# A nanobody on the strand and helix of SUMO

The surface this nanobody covers has two parts: an exposed β-strand and a neighboring helix, lined with aromatic side chains and flanked by charged ones. It belongs to the small ubiquitin-related modifier (SUMO) of Plectus sambesii.

Target sequence: MSQSSEEVDKKPLKAINTDGPPSESKEDKSLTLKVKDQNGVELTFRYKKTATLHKLFDYYCEQMNFSAALVRFIYDGVHILAKQTPEELNLKDGDVIEVFARQDGGGRHYY

Starting nanobody: QVQLQESGGGLVQPGGSLRLSCAASGTNLGKGNFGWYRQAPGKERELVASILNADIEAYAESVEGRFTISRDNVKNTLYLQMNSLKPEDTAMYYCRDGESGSWGQGTQVTVSS

A model of the two together, with the target as the first chain:
């Protein structure tokens, strides 16, 4: 209890909450994610870190007229699932999710 | 019956700002997704911004960082704050109710070069 100085409390850990950045409550709980398809069409989402990606997947598919069953969402080369969250995947502000449609069957060589 | 009425368009210089409004009736802006779309002459209508729920927004790449979507549940009105406007933002802007698929009549935004 003798170390209750506010200046000491300000520096005990690298905890994010101690610095109080602008819009701290909203920015601490949300991040910006970019979603691109194979044609380079991009949407930017402001997305809650603890929400599952279901809404992102569903909305993106609706806007692009994709069947959700016929696309894959990829982050850093890894297939991600709608039940996962940005926090669970350790997504960072500005990260990019790529969308690959299954209409071409995949695996064929380009020429 | 869902009715959507856009307003707030006009002529503005590059770098200027406008705020569009979409007054809604027959639908609850507090629920579901609602969005702004735009169509320039000779082009397809494209998504500008959507609000999916209280915590999730989506933006086209071309407007990200410059446009902000919001809503006022008391007035049942959707807004689009448009900053740093460019000539390429010139288009007819439409409000859309994602649940019903209804469109407003549109409001013209013209950014002079």
């Amino acid at each position: 209890m003798s170390q209750s100085s506010e200046e000491v409390d300000k520096k005990p850990l690298k905890a994010i909450n101690t610095d109080g950045p602008p819009s701290e409550s909203k920015e601490d709980k949300s991040l910006t994610l970019k979603v691109k398809d194979q044609n380079g069409v991009e949407l930017t989402f402001r997305y809650k870190k603890t929400a599952t990606l279901h809404k992102l997947f569903d909305y993106y598919c609706e806007q692009m007229n994709f069947s959700a069953a016929l696309v894959r969402f990829i982050y850093d080369g890894v297939h991600i699932l709608a039940k996962q969250t940005p926090e669970e995947l350790n997504l960072k502000d500005g990260d990019v999710i790529e969308v690959f449609a299954r209409q071409d069957g995949g695996g064929r060589h380009y020429y | 019956q869902v009715q959507l009425q856009e307003s707030g368009g006009g002529l503005v210089q590059p770098g200027g700002s406008l705020r569009l409004s979409c007054a809604a009736s027959g639908t609850n802006l507090g629920k579901g997704n609602f969005g702004w779309y735009r169509q320039a002459p000779g082009k397809e209508r494209e998504l500008v911004a959507s609000i999916l729920n209280a915590d999730i927004e989506a933006y086209a790449e071309s407007v990200e960082g410059r446009f902000t979507i919001s809503r006022d549940n008391v007035k049942n009105t959707l807004y689009l704050q448009m900053n740093s406007l460019k000539p390429e933002d010139t288009a007819m802007y439409y409000c859309r109710d994602g649940e019903s698929g209804s469109w407003g009549q549109g409001t013209q935004v013209t950014v002079s070069s």

Every structure and outcome here is computed rather than measured. Numbering runs sequentially along each chain, not by an antibody scheme.

In the starting model, the binder's second recognition loop, CDR2, lies along the strand. Binder E57, Y59 and framework E61 form backbone hydrogen bonds with target R46, T44 and E42, respectively, while binder L52, I56 and A58 face the aromatics. Both chains have a Y59.

## N53G

The predicted grip of the N53G variant on the target loosens. Binder N53 rests against target K55, whereas glycine has no side chain and keeps no lasting contact. That loss may explain the decline in this setting.

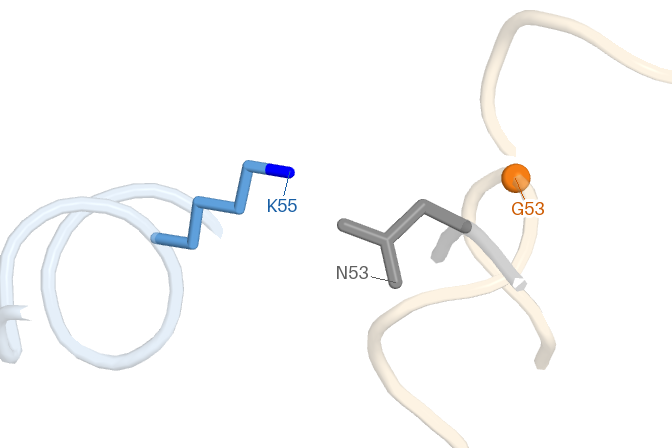
N53G beside target K55, with the old side chain in gray, the new residue in orange and the target in blue. Dashes in these pictures mark polar contacts in a single prediction; the text counts only contacts that most of the models share.

## L52H/N53G/A54T

Taken together, L52H/N53G/A54T appears to strongly disfavor binding in the model. Beforehand, binder L52 touches target F45 and Y59, and binder N53 touches target K55. The variant cannot be placed reliably, so no new contacts point to a culprit.

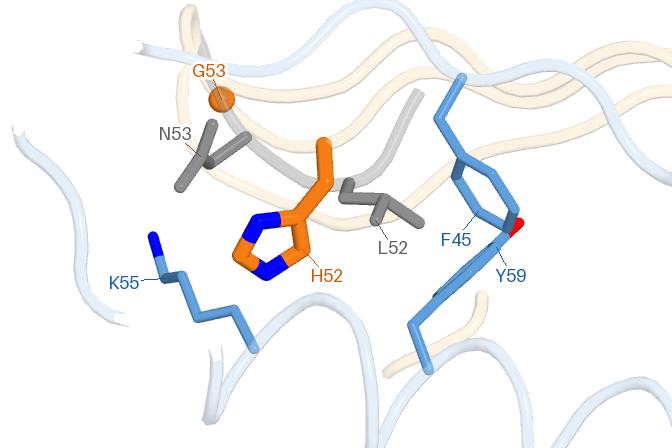
L52H and N53G with target F45, K55 and Y59.

## D55H

Grafting D55H onto the best design so far greatly loosens its predicted grip. Binder D55 lies against target K48, and the histidine variant finds no convincing position. A small, negative side chain plausibly suits this lysine-flanked spot better than a ring.

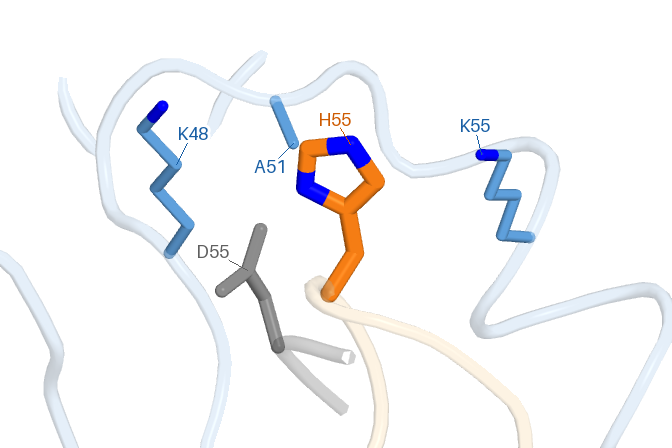
D55H with target K48, A51 and K55.

## L52H/A54T/I56M

Once L52H/A54T/I56M is made, the predicted interaction stays about as strong. Binder M56 keeps isoleucine's contacts with target Y47 and K55 and adds F45, L56 and Y59. Binder H52 retains target Y59 but loses F45, and binder T54 grazes target K48.

The binder also shifts: its D55 gains a salt bridge to target K55, while its Y37 loses a hydrogen bond to target Q63. Gains and losses may cancel, and the starting design stays.

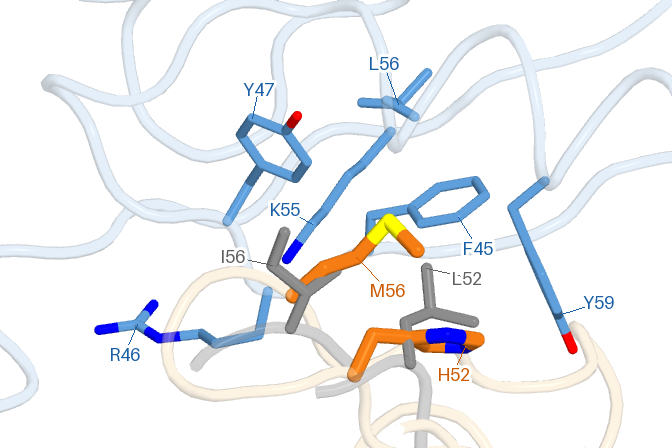
I56M and L52H with target F45, Y47, K55, L56 and Y59.

## I56V

As far as predicted binding goes, I56V is detrimental. Valine still meets target Y47 and K55 but, being a carbon smaller, probably fills the space less well. Backbone pairing changes too: binder D55 gains a hydrogen bond to target K48, and binder E61 loses its bond to target E42.

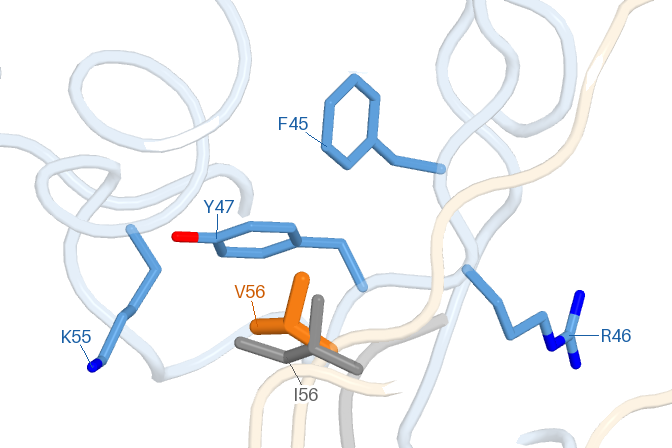
I56V with target F45, R46, Y47 and K55.

## A58F

For A58F, the prediction is much weaker binding. Binder A58 tucks against target F45 and Y59, and with phenylalanine no dependable complex emerges. The likely reason is that a space suited to a methyl group cannot take a ring.

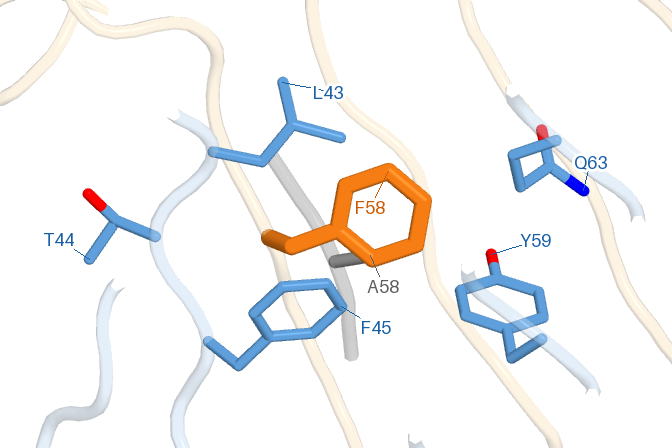
A58F with target L43, F45, Y59 and Q63.

## F34L/I56M/E99D

The modelled grip of the F34L/I56M/E99D variant tightens, making it the best design so far. Where isoleucine met target Y47 and K55, binder M56 reaches target F45, Y47, L56 and Y59. Binder D55 gains a backbone hydrogen bond to target K48 and a salt bridge to target K55, although binder E61 loses its backbone bond.

Binder positions 34 and 99 make no steady contact before or after. Flexible methionine settling among hydrophobic residues is thus an attractive explanation, but the credit belongs to all three substitutions together.

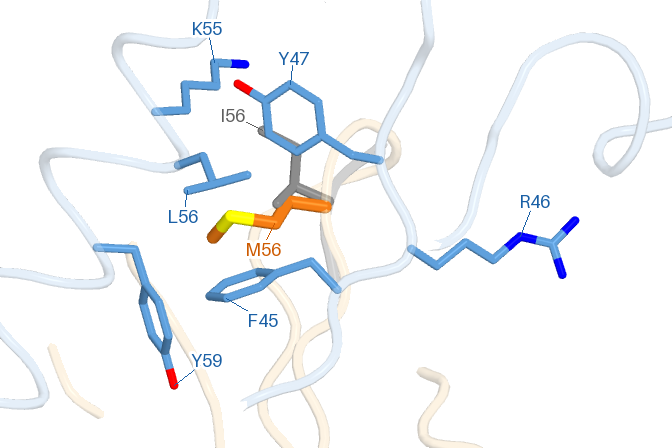
I56M with target F45, Y47, L56 and Y59, the old binder laid onto the new pose.

## L52H/A54T/G98E

As a set, L52H/A54T/G98E appears neutral for predicted binding and is not kept. Binder H52 meets target Y59, which L52 no longer steadily touches in this background. Binder T54 brushes target K48, and binder E98 makes no lasting contact. Elsewhere, a new hydrogen bond from binder N53 to target K55 may offset the one lost between binder Y37 and target Q63.

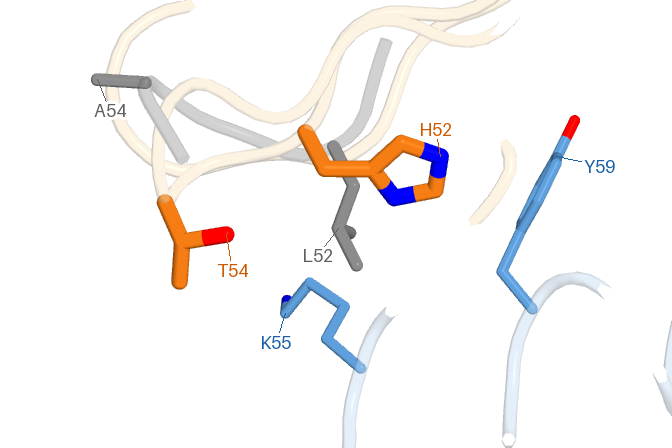
L52H and A54T with target K55 and Y59.

## N33Q/E57D/Y59D

Adding N33Q/E57D/Y59D sharply loosens the predicted grip, leaving no trustworthy arrangement. Before the change, binder N33 touches target Y59, while binder E57 and Y59 pair with target R46 and T44. Those bonds use the backbone, but side chains can still matter: aspartate is a poor strand former and may destabilize the pairing.

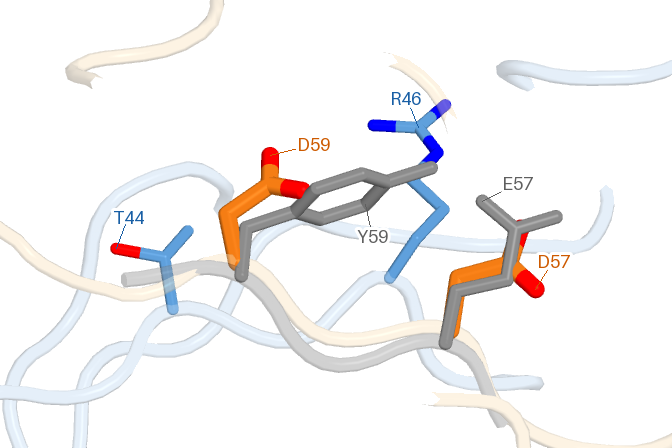
Binder E57D and Y59D with target T44 and R46.

## N33L/D55N/M56N

With N33L/D55N/M56N in place, the computed interaction is badly undermined, and the binder's position becomes uncertain. Binder D55 loses the charge behind its salt bridge to target K55, and binder M56 gives way to a short polar residue at a hydrophobic patch. Either could hurt, as could replacing binder N33 beside target Y59.

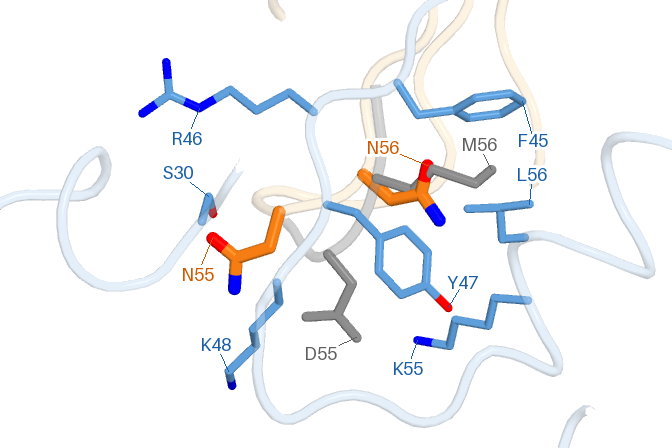
M56N and D55N with target F45, Y47, K48 and K55, the variant laid onto the earlier design's pose.

## N28T/N53G/G98E

For predicted binding, N28T/N53G/G98E is beneficial, and all three substitutions carry forward. Binder position 28 stays out of contact, and binder E98 just reaches target Q63. Binder L47 gains contact with target Y59 as binder N33 loses it, and binder M56 picks up target K55.

N53G hurts the starting design, but here binder N53 only grazes target K55, so removing it may cost less. Which substitution drives the gain is unresolved.

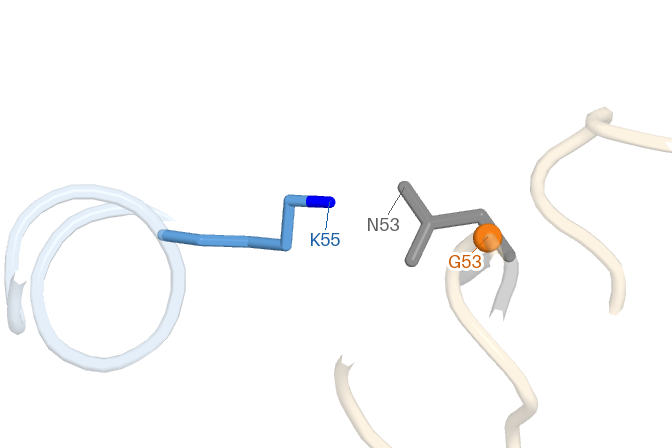
N53G with target K55.

## L52M/D55S/M56L

The call on L52M/D55S/M56L is far weaker predicted binding, with no reliable placement. Serine cannot reproduce binder D55's salt bridge to target K55. The other substitutions alter residues that both lean on target Y59, so the damage may be shared.

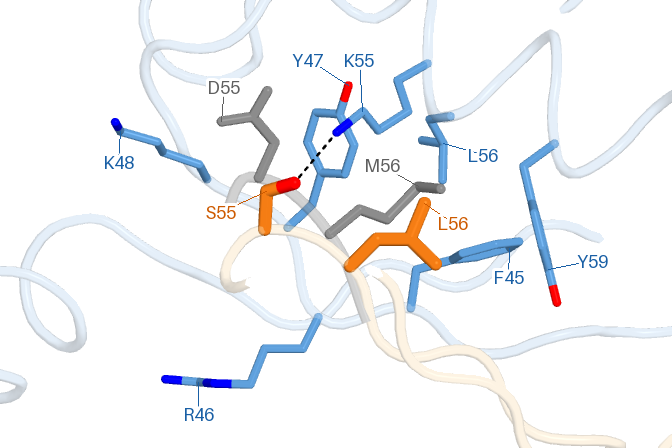
M56L and D55S with target F45, Y47, K48, K55 and Y59.

## L52F/M56L/E98R

The expected grip of the L52F/M56L/E98R variant loosens greatly. Yet binder L56 touches the same residues as methionine, binder F52 adds target K55 to Y59, and binder R98 forms a salt bridge with target E62.

The cost may lie in the framework, where binder L47 loses target L43 and Y59, and binder E61 loses target E42. New local contacts need not improve the whole interface.

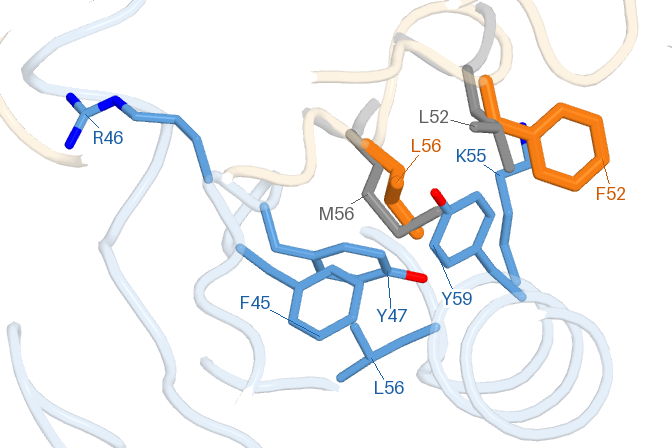
M56L and L52F with target F45, Y47, K55, L56 and Y59.

## A54T

Taken on its own, A54T appears binding-neutral in the model and is left behind. Neither alanine nor threonine holds a steady contact with the target here, which fits the lack of effect.

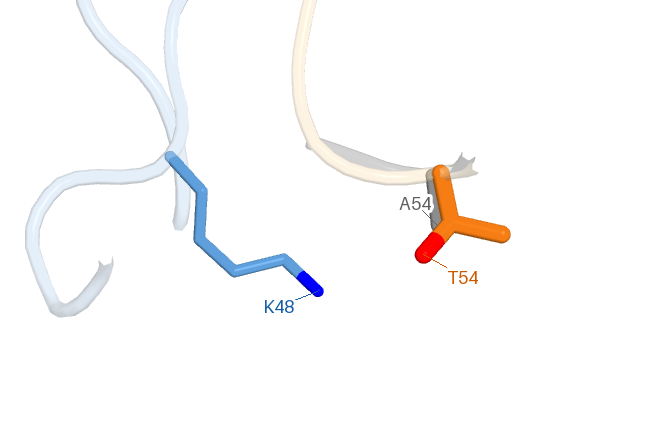
A54T with target K48.

## L52G/A58W/E98V

Grafting L52G/A58W/E98V onto the best design so far severely loosens its modelled grip, and no credible complex results. Glycine removes a side chain that rests on target Y59, and valine replaces a glutamate skimming target Q63. Tryptophan probably crowds target F45 and Y59, echoing A58F, though its effect is not isolated.

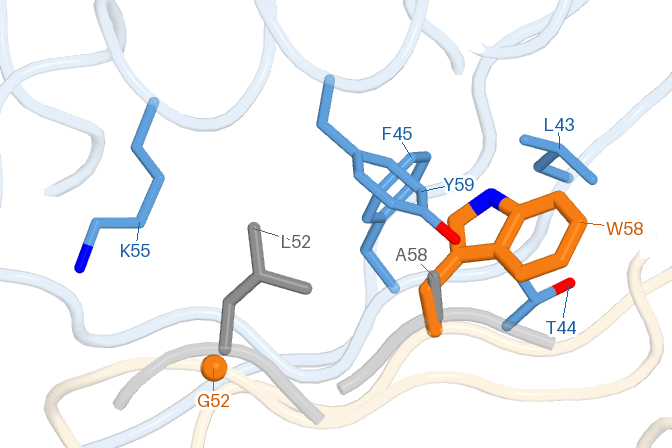
A58W and L52G with target F45, K55 and Y59, the variant laid onto the earlier design's pose.

## L52H

Once L52H is made, the predicted interaction is strengthened, and this becomes the best design so far. Both leucine and histidine lie against target Y59, so the contacts alone do not explain the gain. Histidine's ring may suit the tyrosine, but earlier combinations containing it are neutral or far worse, suggesting that context matters.

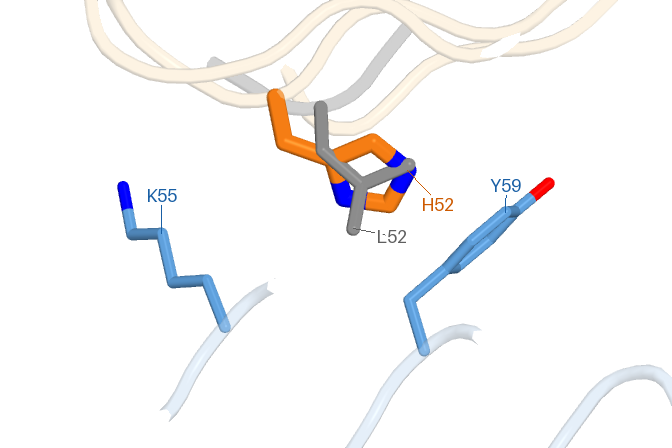
L52H with target K55 and Y59.

## K31G/G32A/H52L

As far as computed binding goes, K31G/G32A/H52L is detrimental. Binder positions 31 and 32 have no steady target contact either way. The restored leucine still meets target Y59, while binder D55 loses touch with target A51. The decline fits undoing L52H, although the other substitutions may contribute.

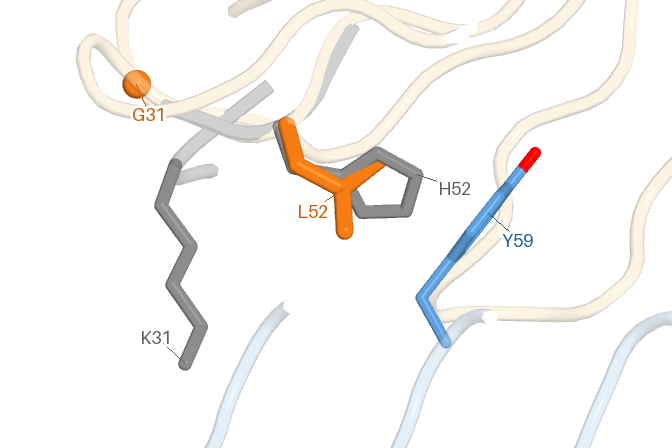
H52L and K31G with target Y59.

## H52N/D55E/E98W

For H52N/D55E/E98W, the prediction is much weaker binding, without a dependable structure. Asparagine removes the ring beside target Y59, and tryptophan adds bulk at the interface's rim. Glutamate keeps binder D55's charge, but its extra length may spoil the fit against target K48, A51 and K55. These effects cannot be separated.

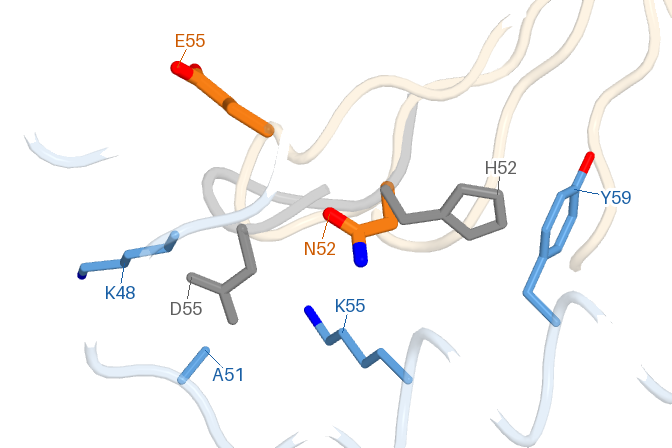
D55E and H52N with target K48, A51, K55 and Y59, the variant laid onto the earlier design's pose.

## N28T/F34L/L52H/N53G/I56M/G98E/E99D

The best design overall combines F34L/I56M/E99D, N28T/N53G/G98E and L52H. It is predicted to bind far better than the start, with a confidently modelled interface.

Final sequence: QVQLQESGGGLVQPGGSLRLSCAASGTTLGKGNLGWYRQAPGKERELVASIHGADMEAYAESVEGRFTISRDNVKNTLYLQMNSLKPEDTAMYYCRDEDSGSWGQGTQVTVSS

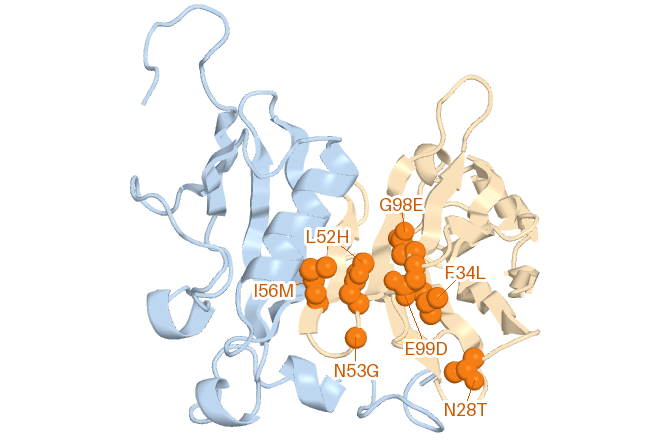
The final complex, with the target in pale blue, the binder in pale orange and side chains that differ from the start as orange spheres.

## What this target wants

The predictions favor a CDR2 that pairs with the target's strand, using the backbones of binder D55, E57 and Y59 against target K48, R46 and T44. The framework lends support, with binder L47 against target L43, Y59 and Q63.

Among binder side chains, they favor aspartate at 55, beside the target's lysines, and small alanine at 58, against target F45 and Y59. The best designs carry flexible methionine at 56, spanning target F45, Y47, L56 and Y59, though it is never tested alone. In the final background, histidine at binder 52 is preferred to leucine.

The predictions argue against bulky rings at binder 58 and against replacing binder D55, since every variant that does either fares far worse. Valine at binder 56 is also disfavored. On the weaker evidence of combined substitutions, so are leucine or asparagine there, and aspartates at binder 57 and 59 in the pairing strand.